The target was a tyrosine-type recombinase/integrase from Hyphomicrobiales, possibly a single domain of the full protein. Its binding site was a mostly helical surface, with a hydrophobic center bordered by hydroxyl-bearing and acidic side chains.

Target sequence: MKADVSRYEARWPIGTKERVWLDVLLYTGLRRGDAVRLGPQHVTDGIAVIKTEKSGFTVEVTIPLLSTLVETLDAGPIAQDAYICGDRGTALTKESFENVFREACRAAKVEKSAHGLRKMGATRAANAGATVAELEAIFG

Starting design, a 73-residue minibinder: DFFKEQLKGLSEYLERQLAGAKNPEIRKEYEEIRDQADDLERMMKNGYDEKEFIKRFLKANLDFVRTLKKARQ

Computed backbone of the complex, before any changes:
């Protein structure tokens, strides 16, 4: 829900690791297992390419990084090889991320579960993913 | 509407970059992207083909991200 996103953003402004967590999920639509792996090494000229865990790492997804996500990533903090990082500035496991994201939602008084926020991101990414697939035929 | 919000976000970030840009070539690139964003705003007001809008928005977005990268070098 939009109100839950607004509450989260108010608690965790741009420049916090918790804001990076949200924006990666919202603007990529990746499942948490893929989101924790996404990092600068996957991005060329504002386009992220990553193989998905669900496909057994056989299917690539291509995600244009919207400028709103880029702004959040630039502010960081991020890890060297992952955007989603913990308190020590290093990448998180899927399980650790699930726990700390739930805690960040609770601290922001988000009524919907972390699952509900992920569903919103999946909807946005599905729309962006369809658009990227159409443009991939043009760009090669 | 998601893309309306994203266009607004792009335009705001772009204006912040223009305010601080000193390199004339980078400023010109940002100004061209602003023209694209203005065209997109007019397209929304006039009734538009959603696929053509998204295509042009993604191009403007990629141009902006590429210019940001240049500006930091």
């Amino acid at each position: 829900m939009k109100a839950d996103v607004s509450r989260y953003e108010a608690r965790w402004p741009i420049g916090t690791k918790e804001r990076v967590w949200l924006d990666v999920l919202l603007y990529t639509g990746l499942r948490r297992g893929d989101a924790v792996r996404l990092g600068p090494q996957h991005v060329t000229d504002g386009i992220a390419v990553i193989k998905t865990e669900k496909s057994g790492f056989t299917v690539e997804v291509t995600i244009p990084l919207l400028s709103t996500l880029v702004e959040t990533l630039d502010a960081g903090p991020i890890a060297q090889d992952a955007y989603i990082c913990g308190d020590r500035g290093t990448a998180l496991t899927k399980e650790s991320f699930e726990n700390v994201f739930r805690e960040a939602c609770r601290a922001a008084k988000v009524e919907k579960s972390a699952h509900g926020l992920r569903k919103m991101g999946a909807t946005r990414a599905a729309n962006a993913g369809a658009t990227v697939a159409e443009l991939e035929a043009i760009f090669g | 509407d998601f893309f309306k919000e994203q266009l607004k976000g792009l335009s705001e970030y772009l204006e912040r970059q223009l305010a601080g840009a000193k390199n004339p070539e980078i400023r010109k690139e940002y100004e061209e992207i602003r023209d694209q964003a203005d065209d997109l705003e007019r397209m929304m007001k006039n009734g538009y083909d959603e696929k053509e809008f998204i295509k042009r928005f993604l191009k403007a977005n990629l141009d902006f991200v590429r210019t940001l990268k240049k500006a930091r070098q």

The binder met the target through its first and third helices. Binder Phe2, Gln6, Phe57 and Asn61 gathered around target Leu66, while binder Tyr13, Arg16 and Arg72 faced an acidic patch formed by target Glu71 and Asp74. Each variant was made from the best design so far and compared with it. All structures and outcomes were computed, not measured in an assay.

A quick pass on F64P predicted a large loss of binding. Binder Phe64, in the third helix, had rested against target Ser67, and with proline there the binder could not be placed reliably. Proline removes both the ring and a backbone hydrogen bond donor, so it probably disturbed the helix as well as the contact.

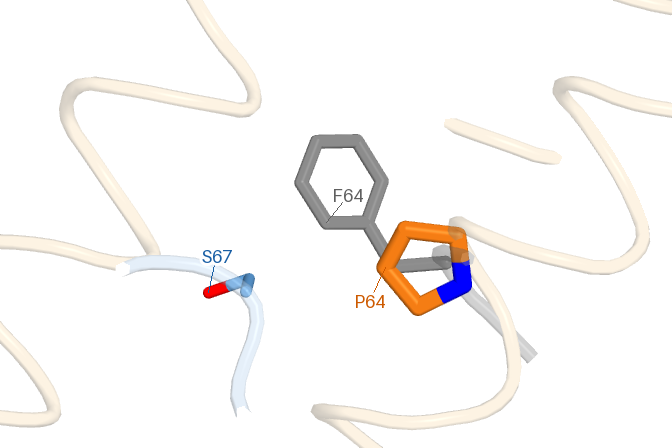
F64P beside target Ser67, overlaid on the earlier pose, with the old side chain in gray, the new one in orange and the target in blue. Throughout, dashed lines are the polar contacts of just the one model drawn; the discussion ignores those that don't recur across predictions.

With F2L, the binder ranked far below the starting design in predicted binding. Binder Phe2 had lain against target Tyr27, Leu66 and Arg124, whereas the variant had no dependable pose. Leucine is also hydrophobic, which suggested that this spot needed the size or flat face of the ring.

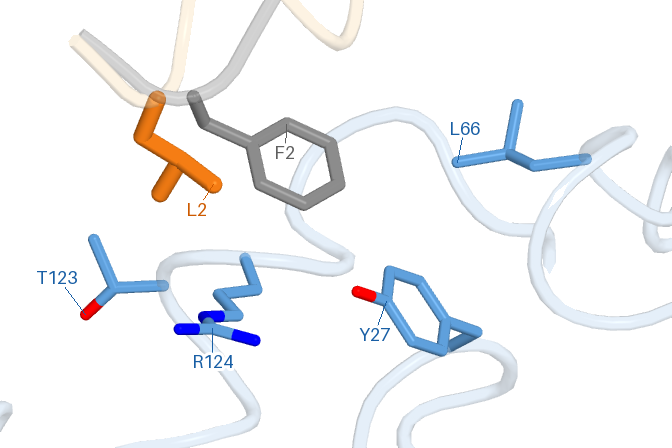
F2L with target Tyr27, Leu66, Thr123 and Arg124.

R72Y was predicted to make the binder much less potent. It removed the salt bridge from binder Arg72 to target Asp74, and no clear binding mode remained. A neutral tyrosine presumably could not replace a positive charge facing that carboxylate.

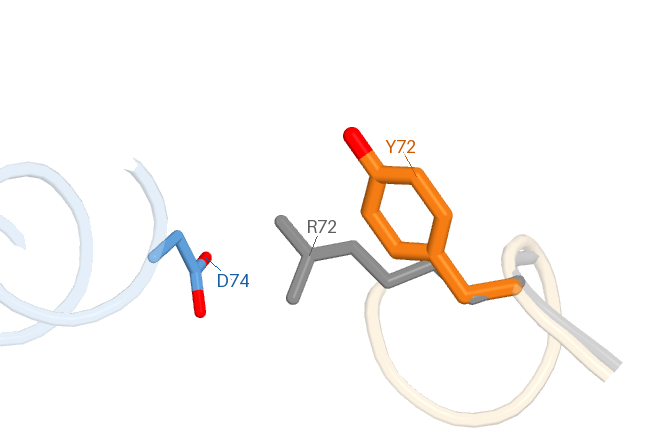
R72Y near target Asp74, overlaid on the earlier pose.

The variant combining Y13E and R72K, set against the starting design, was modelled as a far weaker binder. Binder Tyr13 had touched target Ser67 and Glu71 and hydrogen-bonded to Asp74. Lysine preserved the charge at binder position 72, so a glutamate facing the acidic patch was the likelier culprit, but the mutations came together and the pose was too uncertain to interpret.

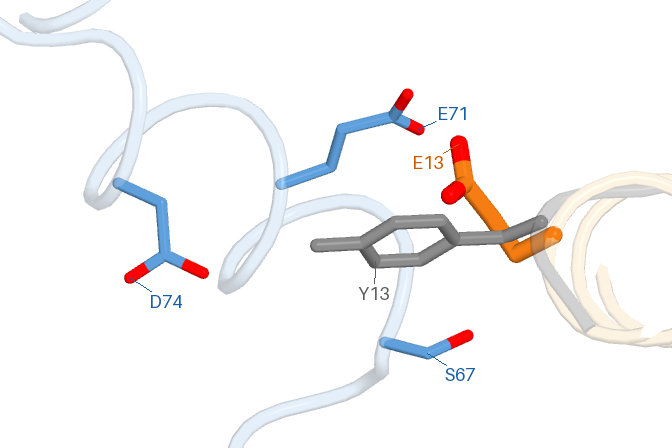
Y13E with target Ser67, Glu71 and Asp74, overlaid on the earlier pose.

For the L62V variant, computed binding was about the same. Binder Leu62 had contacted target Ile47, and valine met target Phe139 instead. Binder Val65 and Arg66 also picked up target Gly46 and Asp45, respectively. These changes seemed to balance out, and the starting design was retained.

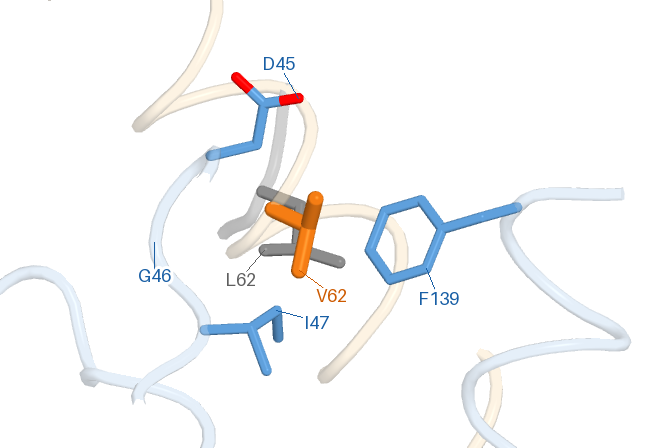
L62V with target Asp45, Gly46, Ile47 and Phe139.

A first look at I54R predicted improved binding. Binder Ile54 had leaned on target Thr131, whereas arginine hydrogen-bonded to the backbone of target Asn127 and Gly129 and formed a salt bridge with Glu134. Its long, charged side chain appeared to suit this polar edge. Binder Phe2 shifted from target Tyr27 toward Asn127 and Ala128, and binder Tyr13 left target Ser67. I54R was carried forward.

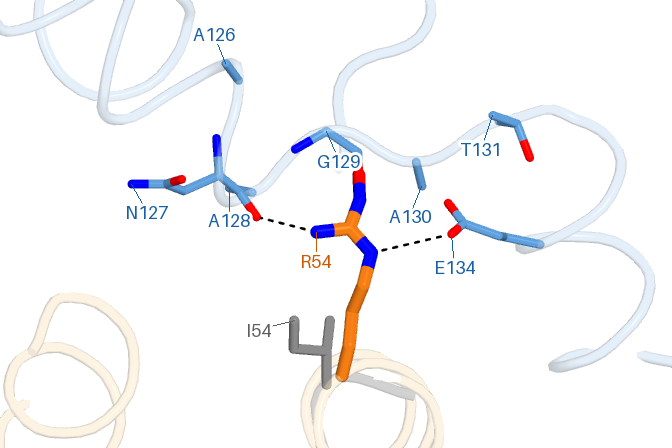
I54R with target residues including Asn127, Gly129, Thr131 and Glu134.

With Q6E and R66K, the binder ranked above the best design so far in predicted binding. Binder Glu6 kept the hydrogen bonds that glutamine had made to target Tyr27 and Thr68, and a carboxylate may accept them more strongly. Binder Lys66 settled against target Asp45, where arginine had lacked a steady partner. Neither mutation was tested alone, and both were kept.

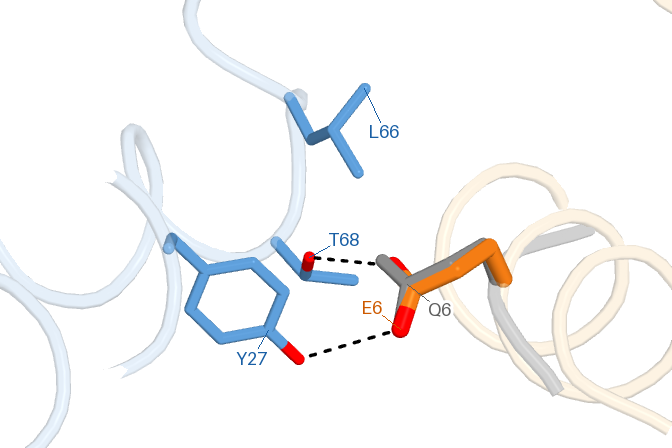
Q6E with target Tyr27, Leu66 and Thr68.

Together, Y13F, V65A and L68F were predicted to render the binder far less potent. They removed the hydroxyl of binder Tyr13, shortened a valine that had touched target Gly46, Ser67 and Val70, and enlarged a leucine that had only grazed target Val70. No reliable complex emerged, and any of the three could have contributed.

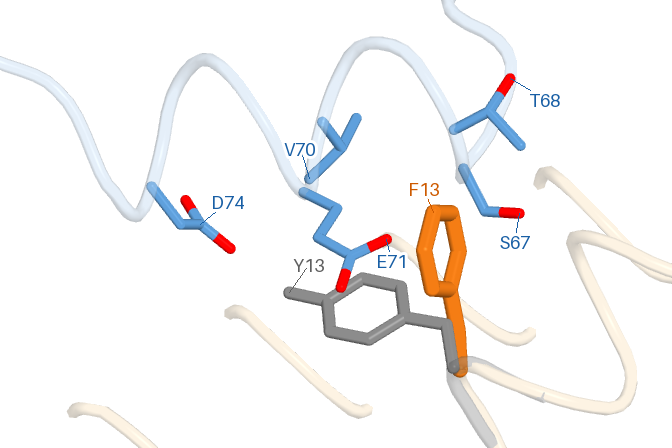
Y13F with target Ser67, Thr68, Val70, Glu71 and Asp74, overlaid on the earlier pose.

The variant carrying K59Q and L68F was a much weaker predicted binder than the best design so far. Binder Lys59 had lain against target Ile138, but the variant's placement was uncertain. L68F had now appeared in two poor variants, hinting that a bulky ring fitted badly near target Val70, although it was never isolated.

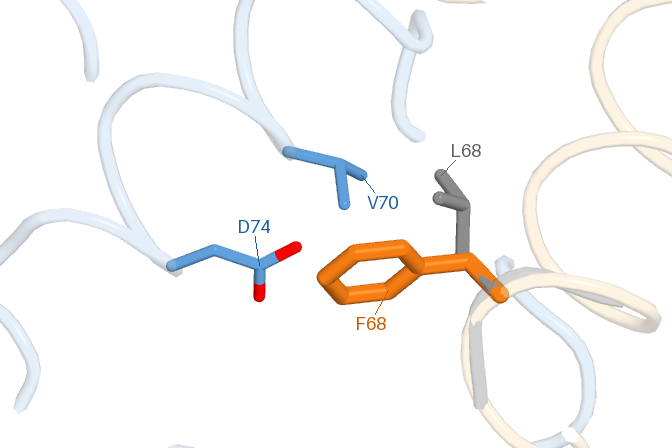
L68F with target Val70 and Asp74, overlaid on the earlier pose.

For Y13F alone, the modelled interface bound far worse. Phenylalanine still sat against target Ser67 and Glu71, but the hydrogen bond to target Asp74 was gone. This pointed to the hydroxyl of binder Tyr13 as important, and its loss could have sufficed to sink the earlier triple variant.

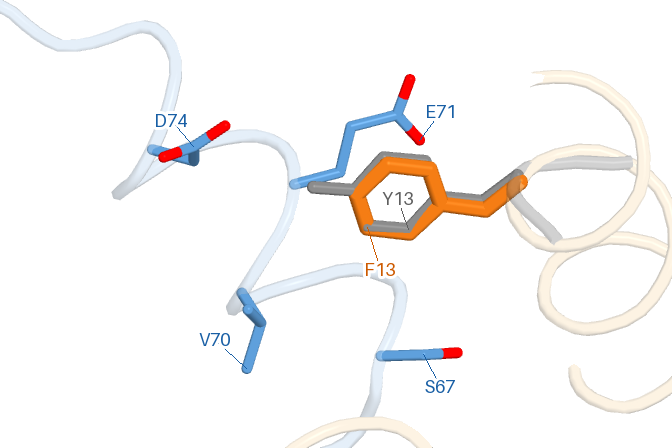
Y13F with target Ser67, Val70, Glu71 and Asp74.

A quick pass on R16Y with R72S predicted a sharp drop in binding. The two binder arginines had formed salt bridges with target Glu71 and Asp74, respectively, and without them no convincing pose was found. As with R72Y, withdrawing positive charge from the acidic patch was a plausible cause.

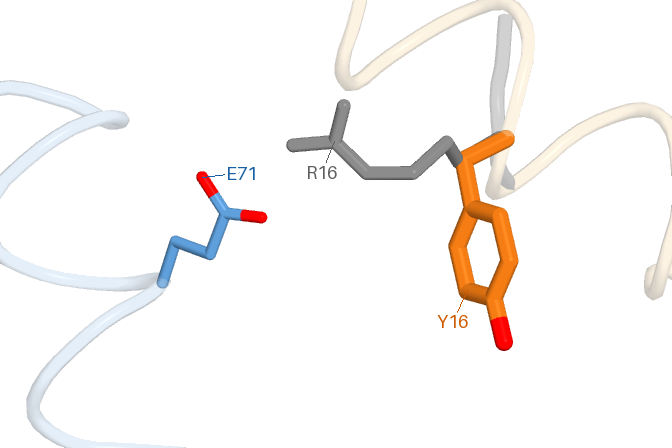
R16Y near target Glu71, overlaid on the earlier pose.

With F2D and E6N, predicted binding fell far below that of the best design so far. Aspartate put a small, charged group where binder Phe2 had covered target Leu66, Arg124, Asn127 and Ala128. Asparagine may have been too short to reach target Tyr27 and Thr68. The complex was too poorly defined to check either idea.

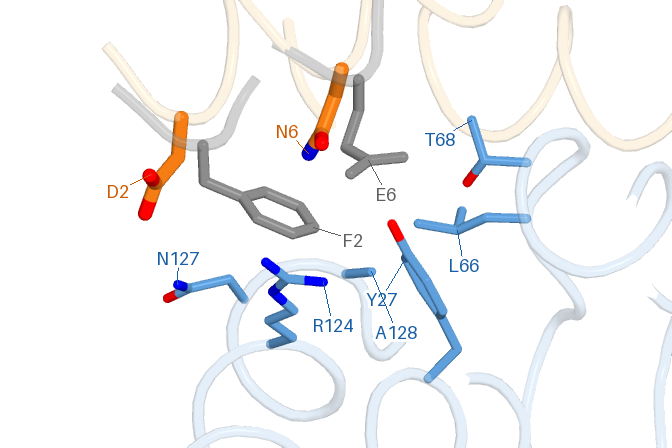
F2D and E6N with target Tyr27, Leu66, Thr68, Arg124, Asn127 and Ala128, overlaid on the earlier pose.

F2H, F57W and R72H together left the binder much less potent in the prediction. Binder Phe2 became more polar, binder Phe57 grew where it had just brushed target Leu66, and a mostly neutral histidine replaced the arginine paired with target Asp74. Each was a possible liability, and no trustworthy pose remained to tell them apart.

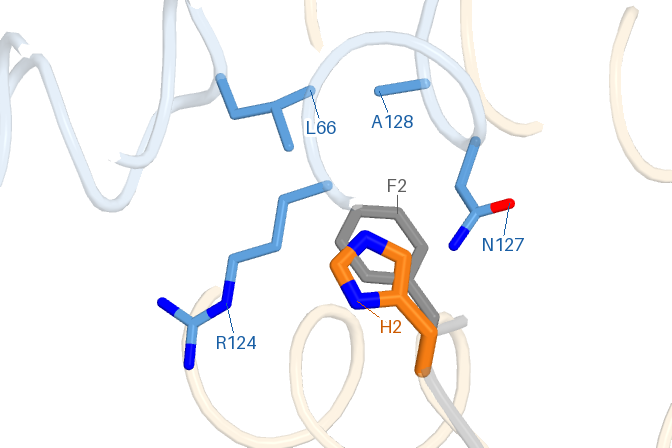
F2H with target Leu66, Arg124, Asn127 and Ala128, overlaid on the earlier pose.

The variant with Q17R, F64Y and R72K, set against the best design so far, was computed to be a far stronger binder. Binder Gln17 had made no lasting contact, but arginine formed salt bridges with both target Glu71 and Asp74. Binder Tyr64 stayed on target Ser67 and added a hydrogen bond to Glu71, while binder Lys72 preserved the bridge to target Asp74. The hydrogen bond from binder Tyr13 moved from target Asp74 to Thr68.

Fuller pairing with the acidic patch probably explained the gain, though no single mutation could be credited. The result also made Y13E the stronger suspect in its earlier pairing with R72K. All three new mutations were carried forward.

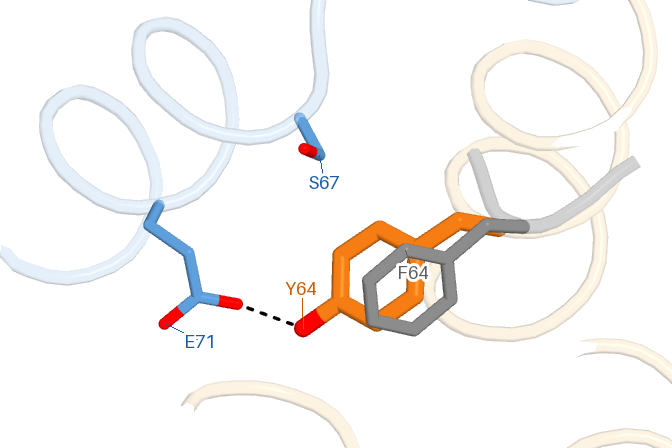
F64Y with target Ser67 and Glu71.

For the variant with R17Y and L68K, the interface was predicted to bind worse. Binder Tyr17 hydrogen-bonded to target Glu71 but gave up arginine's salt bridges. Binder Lys68 bridged to target Glu71 and Asp74, where leucine had simply rested on Asp74. Relocating the charge apparently did not compensate, perhaps because binder Tyr13 also lost its hydrogen bond to target Thr68.

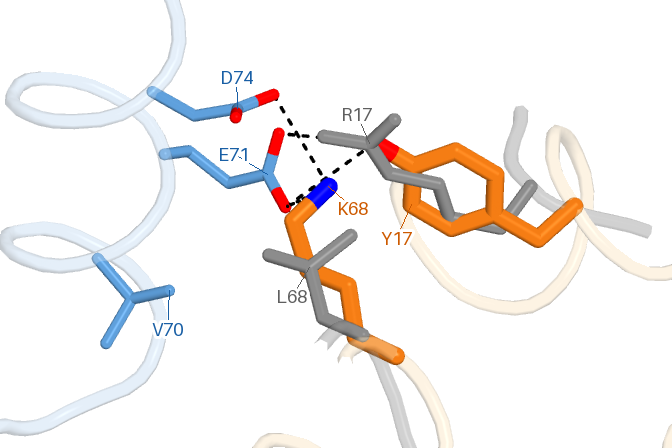
R17Y and L68K with target Val70, Glu71 and Asp74.

A check of E6Q with R54M predicted weaker binding. Binder Gln6 retained the hydrogen bonds to target Tyr27 and Thr68. Binder Met54, however, only skimmed target Asn127, Ala128 and Gly129, without arginine's backbone hydrogen bonds or its bridge to target Glu134. That was the more visible loss, though reverting binder position 6 may also have mattered.

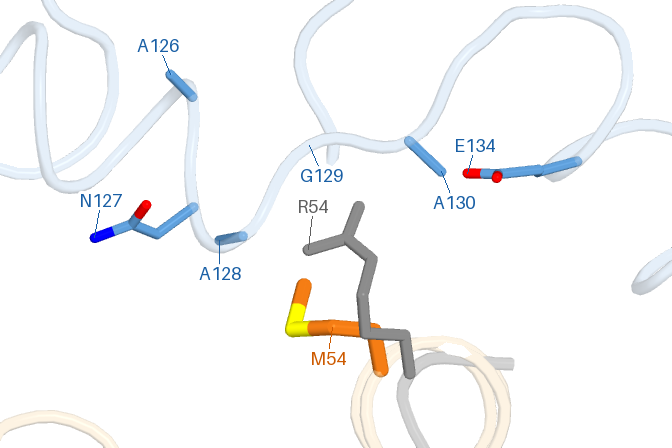
R54M with target residues including Asn127, Ala128, Gly129 and Glu134.

With Y13Q and K59M, the binder ranked far below the best design so far in modelled binding. Binder Gln13 hydrogen-bonded to target Ser67 and lost tyrosine's hold on target Thr68, while binder residue 59 moved from target Ile138 to Leu135. Binder Arg54 also lost its hydrogen bonds and salt bridge, suggesting a shift that spread beyond the mutated positions.

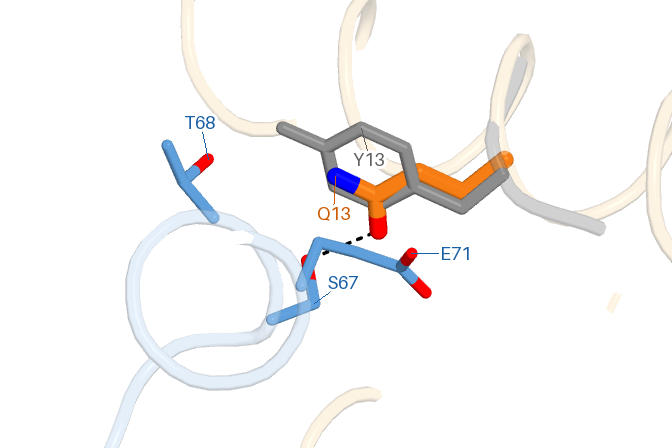
Y13Q with target Ser67, Thr68 and Glu71.

E6V, R54H and Y64H were together predicted to cut potency severely. Valine could not make the hydrogen bonds of binder Glu6 to target Tyr27 and Thr68. The histidines probably lacked the reach of binder Arg54 toward target Glu134 and of binder Tyr64 toward target Glu71. With no settled pose, their separate effects stayed unknown.

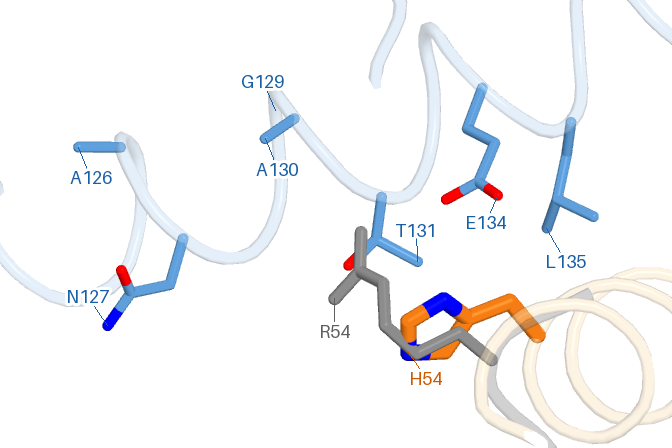
R54H with target residues including Asn127, Gly129, Thr131 and Glu134.

The variant with E6K and L68G was a far weaker predicted binder than the best design so far. Lysine reversed the charge facing target Tyr27 and Thr68 and could not accept their hydrogen bonds. Glycine removed the side chain resting on target Asp74 and may have loosened the binder's third helix. Both explanations were tentative, since the binding geometry was unresolved.

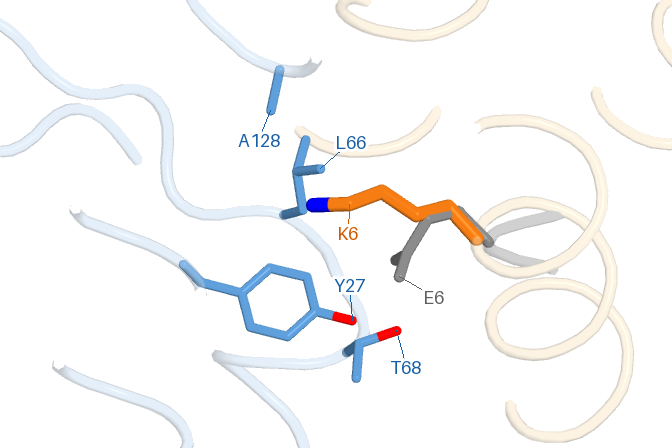
E6K with target Tyr27, Leu66, Thr68 and Ala128, overlaid on the earlier pose.

The best design overall carried Q6E, Q17R, I54R, F64Y, R66K and R72K. It was predicted to bind far better than the starting design, and its interface was modelled with confidence.

Final sequence: DFFKEELKGLSEYLERRLAGAKNPEIRKEYEEIRDQADDLERMMKNGYDEKEFRKRFLKANLDYVKTLKKAKQ

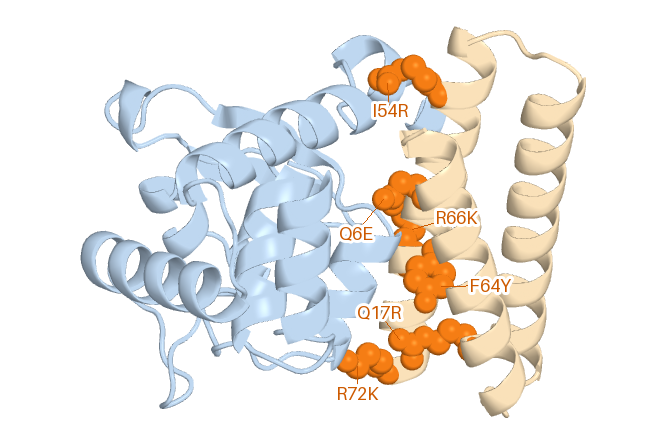
The whole final complex, with the target in pale blue, the binder in pale orange and the side chains that differ from the start as orange spheres.

Taken together, the predictions favored a binder that covered the hydrophobic center and paired with polar groups on both sides. In the center, binder Phe2 and Phe57 lay on target Leu66, supported by Leu58, Leu62 and Val65 along the binder's third helix, where position 62 also tolerated valine. Binder position 6 appeared to need a hydrogen bond acceptor long enough to reach target Tyr27 and Thr68, with glutamate in the best design.

Around target Glu71 and Asp74, the predictions favored positive side chains at binder positions 16, 17 and 72, and tyrosines at 13 and 64 that supplied both a ring and a hydroxyl. On the other side, they favored arginine at binder position 54, reaching the target's backbone and its Glu134.

The clearest things to avoid, from single mutations, were replacing the ring of binder Phe2 with leucine, removing the hydroxyl of binder Tyr13, swapping the charge at binder position 72 for tyrosine and putting proline at binder position 64. Combined mutations argued less directly against an acid at binder positions 2 or 13, lysine at 6, and phenylalanine or glycine at 68.